# Reshaping a minibinder for Immunity protein 26

The surface covered by this 63-residue minibinder is a patchwork of loops, strand residues and a helix on Immunity protein 26 from Pasteurellaceae. Every structure and binding effect described here is computed, with nothing measured.

Target sequence: MKKIQFKEGDLFFINDIKVGKKVFSFENKYRLGKLIYISSLFKDMIGFIPSEDTFNTIPENLNEIKFLENVIYTGNSELKNSNWKIIGYQNITNNEITLTKRRVANAIMIKDDEIRICTDDDYKKYKNQGIAGLAAVHYLLTNI

Starting binder: MSVVEKVKEEAKKYGIEVVSYKKEDDLQILTYRKGDIELVYDPLPDEEVEDSLDRFASHLGLK

This is the structural model for those sequences.
């Protein structure tokens, strides 16, 4: 198995997901992912945003791909094993960095940085960060 | 002992709770929590359930 290095800004093609012997297929409605966060807080965790459009195959023109603002946090295994093939790169904008604003325990975080301790209102406004398993990633991507 | 009961006992070693469990068809859907951190790990044919606990513990730096 080839180990692939990846970095924030990488664009990847989100192929069908296998968990054990079960296959979760996107059935020719594949999304791209943009890797916007590689965590130092959670081992082997990444955050990515999915493309607005779906594709039958890897698109040739990556320059005009638009991405949603829904950040999905999951393990890095599909990037490491190249099932989610890296196909390009885009710089990460400041707006995209702020998409990682979320609650982690008693803190409001952006990426790995604590920006404040939660107030009572913050507990009401921000859900705890979840980490999605691969089948949950499939569910999230098919119910956008 | 069921796979879920086995996983609940193993989770105690890490201070991890199984906070919800659903069985839908042949899949088991578990939610884990340690303190304020909550994870959803699909998918889960019975044979994958124990690995899901190990993956959650690993993300938290407990393994």
């Amino acid at each position: 198995m080839k180990k692939i290095q990846f970095k924030e800004g990488d664009l990847f093609f989100i192929n069908d997901i296998k968990v054990g012997k079960k296959v979760f297929s996107f059935e020719n409605k594949y999304r791209l992912g943009k890797l916007i966060y590689i965590s130092s807080l959670f081992k082997d965790m990444i955050g990515f945003i999915p493309s607005e459009d779906t594709f039958n195959t890897i698109p040739e023109n990556l320059n005009e791909i638009k991405f949603l603002e829904n950040v999905i946090y999951t393990g890095n295994s599909e990037l490491k094993n190249s099932n989610w093939k890296i196909i390009g790169y885009q710089n990460i904008t400041n707006n995209e960095i702020t998409l990682t604003k979320r609650r982690v325990a008693n803190a409001i975080m952006i990426k790995d940085d604590e920006i404040r301790i939660c107030t009572d209102d913050d507990y009401k406004k921000y859900k705890n960060q979840g980490i999605a398993g691969l089948a949950a990633v499939h569910y999230l991507l098919t119910n956008i | 002992m069921s796979v879920v009961e086995k996983v609940k006992e193993e989770a105690k070693k890490y201070g991890i709770e199984v906070v919800s469990y659903k069985k839908e068809d042949d899949l088991q859907i578990l939610t884990y929590r340690k303190g304020d951190i909550e994870l959803v790990y699909d998918p889960l044919p019975d044979e994958e359930v124990e690995d899901s606990l190990d993956r959650f513990a690993s993300h938290l730096g407990l393994k």

Each round makes substitutions in the reference, meaning the best design so far. The first reference is the starting binder, which the modelling cannot place reliably on the target.

## Round 1: E38M/D42G/S58D

The E38M/D42G/S58D variant, modelled with the target, is seemingly a weaker binder. Positions 38 and 42 lie on the binder's third strand, and 58 on its second helix. Neither design docks convincingly, so contacts cannot explain the difference.

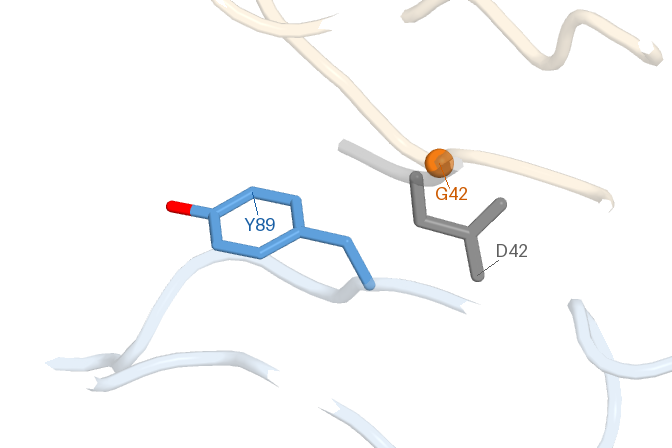
D42G near target Tyr89, with the old binder overlaid on the new pose (old side chain gray, new orange, target residues blue). These views use one predicted model apiece and draw its polar contacts as dashes; only those that persist from model to model count as bonds in the text.

## Round 2: D42W/P43A/S58H

Once D42W/P43A/S58H is made, the binder is predicted to grip far more tightly, and it becomes the reference. A defined pose emerges. Trp42 rests against target Gly130, Ala132 and Leu140, while its backbone hydrogen-bonds to target Ile131 and Gly133. Ala43 grazes target Ala136, and His58 leans on target Lys43 and hydrogen-bonds to Asp44.

Small target residues plausibly leave room for the broad indole, and removing proline may help the strand pair, but the three effects cannot be separated.

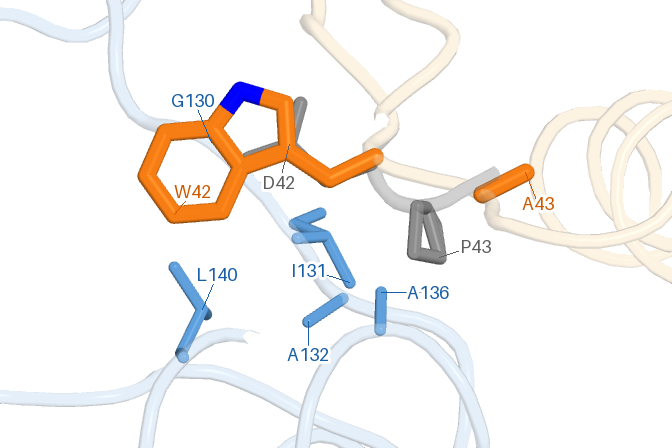
D42W/P43A by target Gly130, Ile131, Ala132, Ala136 and Leu140, with the old binder overlaid on the new pose.

## Round 3: W42S/E48I

W42S/E48I versus the reference: predicted binding is far weaker. Ser42 keeps the backbone bonds but loses the indole's packing. Glu48, in the binder's second helix, had hydrogen-bonded to the backbone of target Leu134, Ala135 and Ala136. These begin a helix, whose exposed NH groups suit a carboxylate. Isoleucine cannot cap them and loses contact. Either loss could be costly.

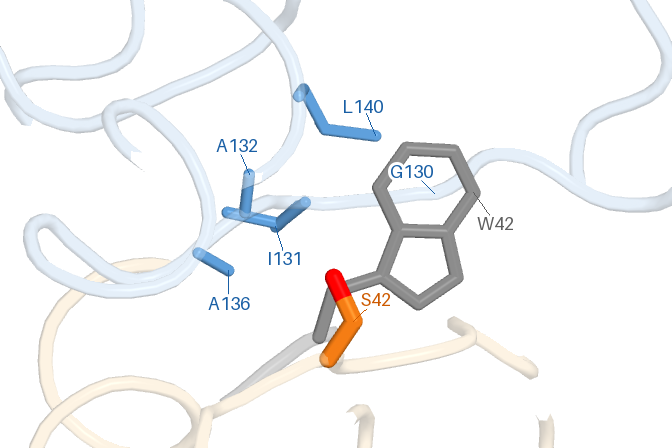
W42S beside target Gly130, Ile131, Ala132, Ala136 and Leu140.

## Round 4: V40T/P45I

Under V40T/P45I, the computed interaction is favoured, and both substitutions carry forward. On the third strand, Thr40 preserves valine's backbone bonds to target Gln129 and Ile131, while trading packing for a hydrogen bond to Asn128. In the following loop, Pro45 touched only target Ala135, whereas Ile45 also reaches Val19 and Phe24. Each new side chain seems matched to its surroundings, one polar and one greasy.

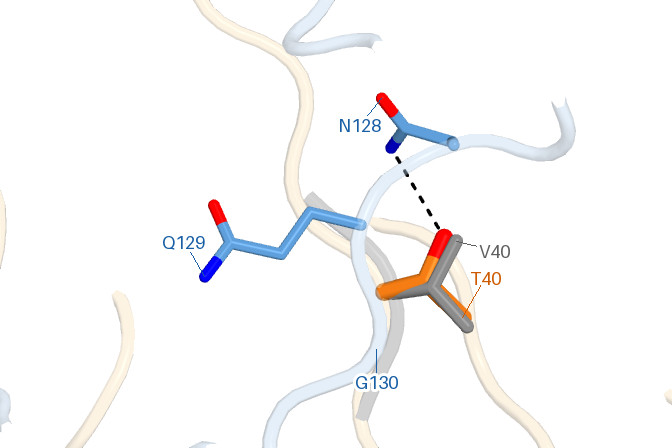
V40T beside target Asn128, Gln129 and Gly130.

## Round 5: E48K/H58V

The predicted consequence of E48K/H58V for complex formation is a large loss. Lys48 gives up the helix cap, probably because a positive amine cannot accept those hydrogen bonds. Val58 only brushes target Lys43 and Asp44, without histidine's bond to the latter.

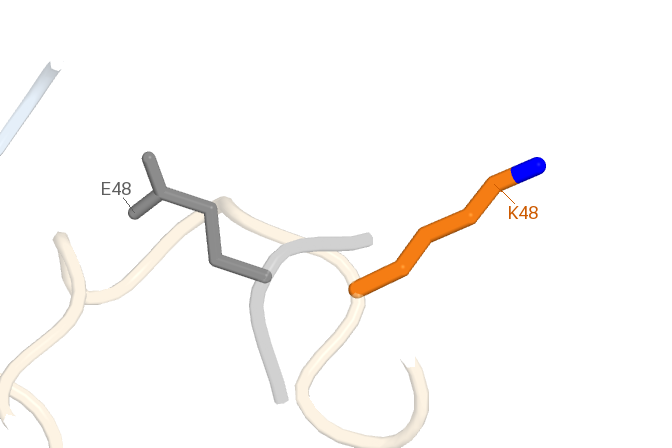
E48K, with the old binder overlaid on the new pose and no target residue near enough to draw.

## Round 6: Q28H/H59L/K63R

In a word, the prediction for Q28H/H59L/K63R is worse. His59, in the second helix, lay against target Phe42 and Ile131 and made a backbone bond to Lys43. Here Leu59 retains only Phe42, and binder His58 loses its hold on target Asp44. Strand position 28 stays out of contact, and the terminal Arg63 loses lysine's faint touch on target Lys43.

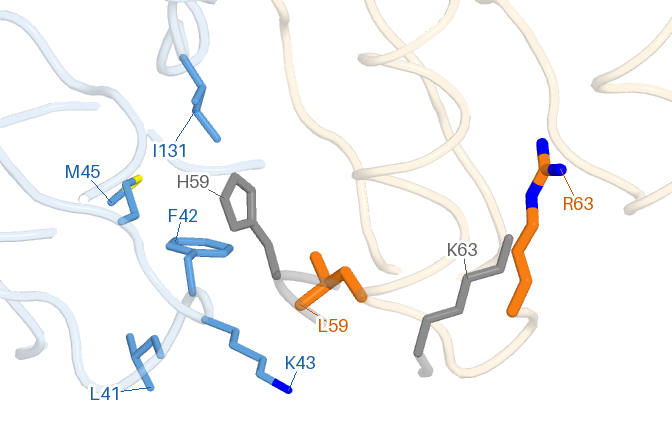
H59L/K63R near target Leu41, Phe42, Lys43, Met45 and Ile131.

## Round 7: Y32F/A57M/H59L

The modelled Y32F/A57M/H59L variant is seemingly a stronger binder and becomes the reference. This time Leu59 keeps histidine's contacts and adds target Met45, a nonpolar setting that suits leucine. Phe32 in the second strand and Met57 in the second helix, like their predecessors, make no lasting target contact, though they may influence how the binder sits. H59L has now appeared in both a loss and a gain, so its companions evidently matter.

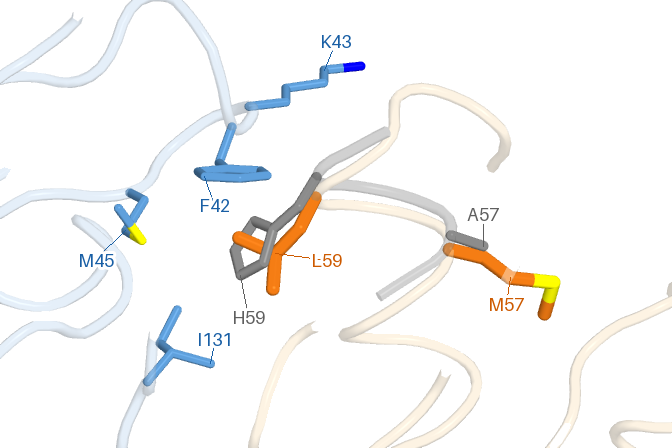
H59L/A57M near target Phe42, Lys43, Met45 and Ile131.

## Round 8: D25G/L60I

With D25G/L60I, the binder is expected to grip about as tightly as the reference, which stays. Loop position 25 skims target Tyr139 either way. Helix residue Ile60 loses leucine's contact with target Phe42, which is either dispensable or offset by small gains elsewhere.

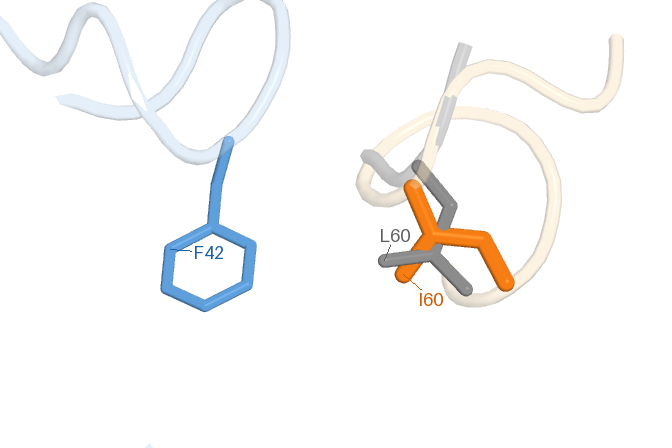
L60I beside target Phe42.

## Round 9: T40V/V49I/L59K

Set against the reference, T40V/V49I/L59K is predicted to bind more weakly. Val40 forfeits threonine's hydrogen bond to target Asn128, and helix position 49 remains off the interface. Lys59 keeps leucine's contacts and adds a bond to the backbone of target Lys43. Placing a charge beside nonpolar residues may cost more than that bond returns, although T40V could also be responsible.

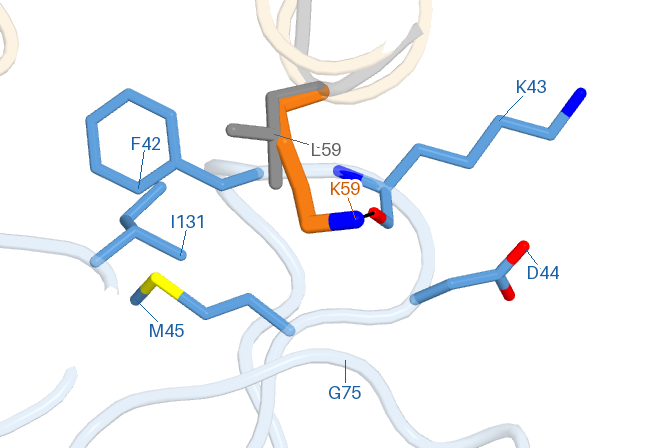
L59K among target Phe42, Lys43, Asp44, Met45, Gly75 and Ile131.

## Round 10: H58N/L59A

Under H58N/L59A, the modelled interaction is essentially unaffected, so the reference stands. Asn58 packs less than histidine but still hydrogen-bonds to target Asp44. Ala59 loses target Met45 and Ile131, retaining Phe42 and the backbone bond to Lys43. Bulk seems optional here, though a new salt bridge from binder Glu24 to target Lys127 may compensate.

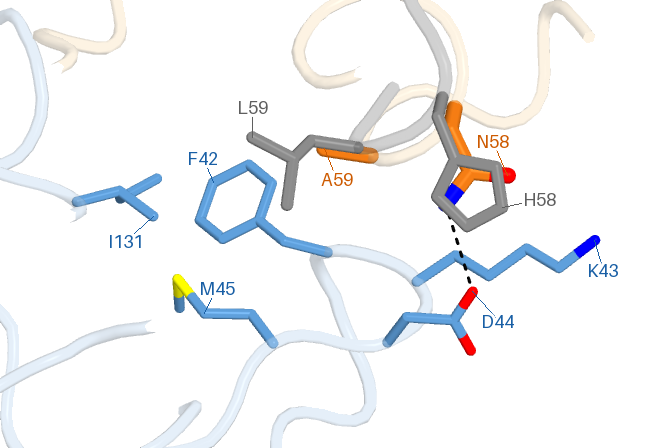
H58N/L59A near target Phe42, Lys43, Asp44, Met45 and Ile131.

## Round 11: T31Q/L59V

T31Q/L59V makes no real difference to predicted complex formation and is set aside. Second-strand position 31 only grazes target Asn128 with either residue. Val59 keeps the same reduced contacts as alanine, again suggesting that reaching target Met45 is unnecessary.

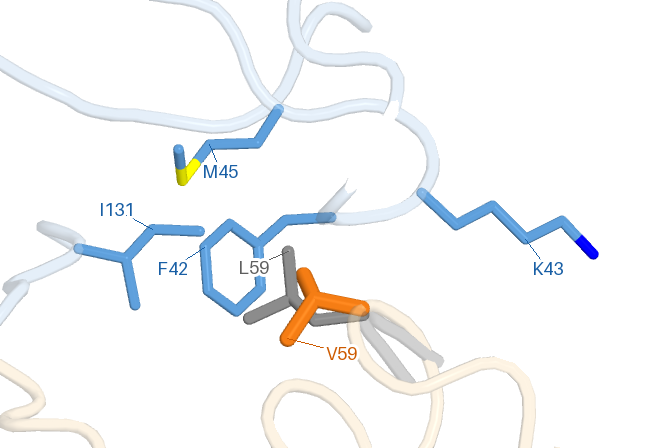
L59V near target Phe42, Lys43, Met45 and Ile131.

## Round 12: H58D/L59I

The one-word forecast for H58D/L59I is worse. Asp58 gains a salt bridge to target Lys43 but loses the hydrogen bond to Asp44, whose charge may repel it. Ile59 loses target Met45. Since the smaller alanine and valine were tolerated there, position 58 is the likelier cause.

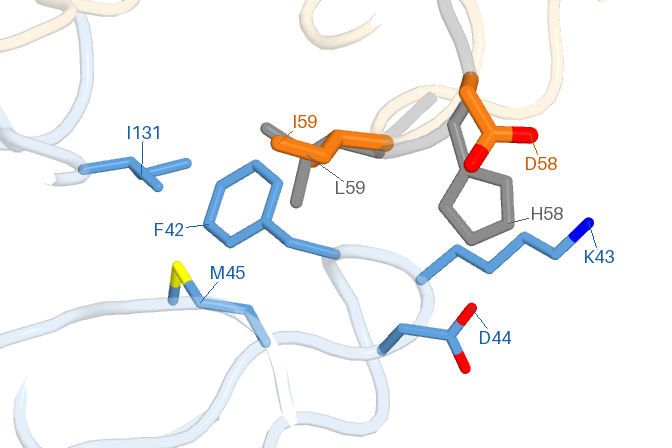
H58D/L59I near target Phe42, Lys43, Asp44, Met45 and Ile131.

## Round 13: E38V/E47D

In the model, E38V/E47D seems no different as a binder, and the reference remains. Val38 keeps the backbone bond to target Asn128 and adds packing there and on Ala105. In the second helix, the shorter Asp47 loses glutamate's salt bridge to target Lys22. The effects may cancel, or both may be minor.

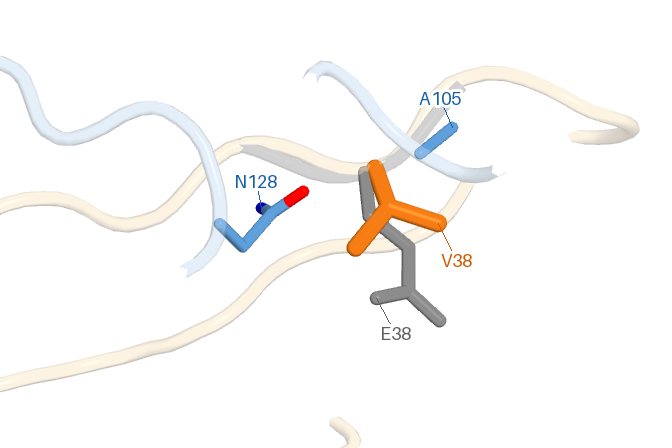
E38V beside target Ala105 and Asn128.

## Round 14: W42L/E48F

After W42L/E48F, the predicted grip is far looser. Leu42 retains the backbone bonds and packing on target Gly130 and Ala132, but no longer packs against Ile131. Phe48 cannot cap the target helix and loses contact. With much of position 42's role preserved, suspicion falls on the missing glutamate.

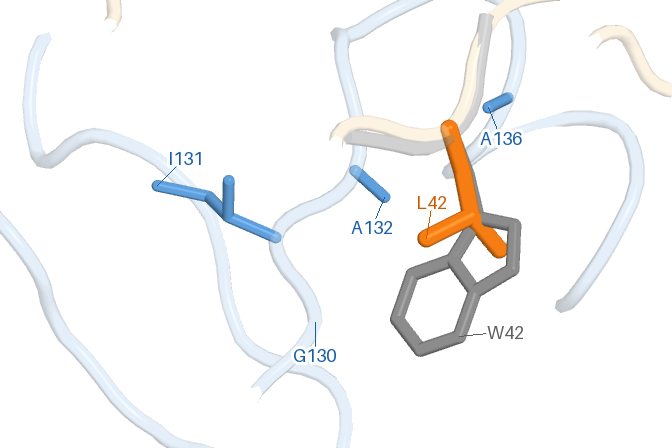
W42L beside target Gly130, Ile131, Ala132 and Ala136.

## Round 15: L27F/A43L/L60Q

Compared with the reference, L27F/A43L/L60Q is computed to bind far more weakly, and no reliable pose survives. Second-strand Leu27 had nestled against target Ala136 and Tyr139, with binder Ala43 also close to Ala136. Enlarging both may crowd the target helix, while Gln60 puts a polar group where leucine met target Phe42. Without a pose, these explanations remain guesses.

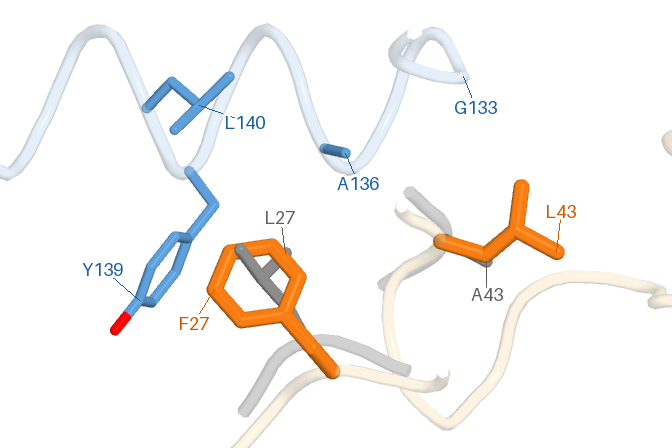
L27F/A43L near target Gly133, Ala136, Tyr139 and Leu140.

## Round 16: E38K/E48R/R55V

Under E38K/E48R/R55V, the predicted interaction is disfavoured. Lys38 keeps the backbone bond to target Asn128, and helix residue Val55 loses only arginine's light touch on target Gly75. Arg48 abandons the cap, and binder Ile45 slips off target Val19 and Phe24. Every replacement of Glu48 has accompanied a decline, though none was tested alone.

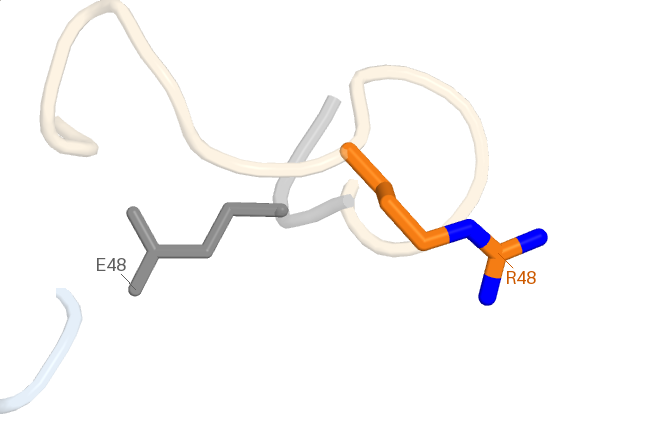
E48R, with the old binder overlaid on the new pose and no target residue within drawing range.

## Round 17: L27W/I37N

For L27W/I37N, the computed consequence is a large loss. Trp27 keeps leucine's contacts and adds target Leu140, yet binder Tyr41 loses target Ile131 and Gly133, and binder Trp42 loses Ala132. The bulky ring may be prying the paired strand away. Asn37 loses only a faint touch on target Phe42, but its polarity could also unsettle that strand.

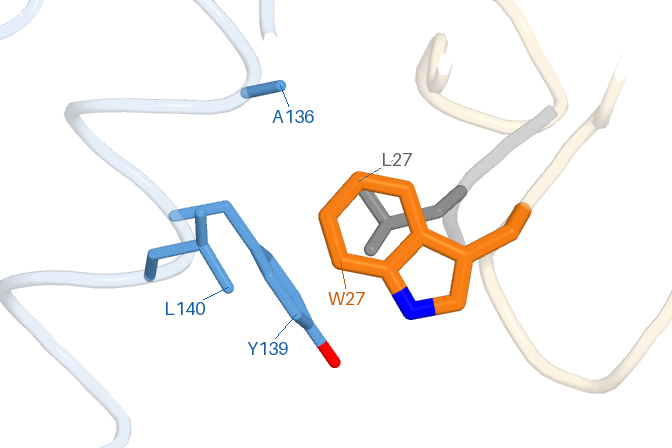
L27W beside target Ala136, Tyr139 and Leu140.

## What this target wants from a binder

The best design comes from round 7. It carries Y32F/V40T/D42W/P43A/P45I/A57M/S58H/H59L, has a confidently modelled interface, and is predicted to bind far better than the start.

Final binder: MSVVEKVKEEAKKYGIEVVSYKKEDDLQILTFRKGDIELTYWALIDEEVEDSLDRFMHLLGLK

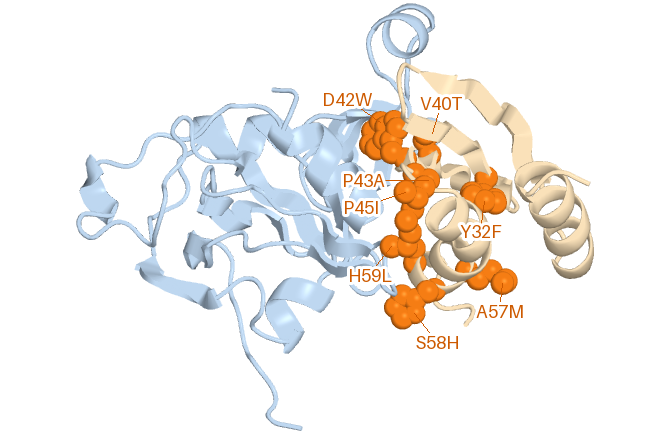
The final complex, with the target pale blue, the binder pale orange and side chains changed from the start as orange spheres.

The predictions favour a binder strand that pairs with the target backbone from Asn128 to Gly133, with threonine at 40 to hydrogen-bond and tryptophan at 42 to cover small target residues. They favour Glu48 capping the target helix, and nonpolar Leu44 and Ile45 against target Phe24 and Ala135. Position 58 appears to need a hydrogen-bond partner for target Asp44, such as histidine or asparagine, while 59 accepts leucine, valine or alanine against target Phe42.

The same predictions argue against hydrophobic or positive residues at 48, aspartate or valine at 58, lysine at 59, and extra bulk at 27 or 43. All these preferences are inferred from substitutions made in combination.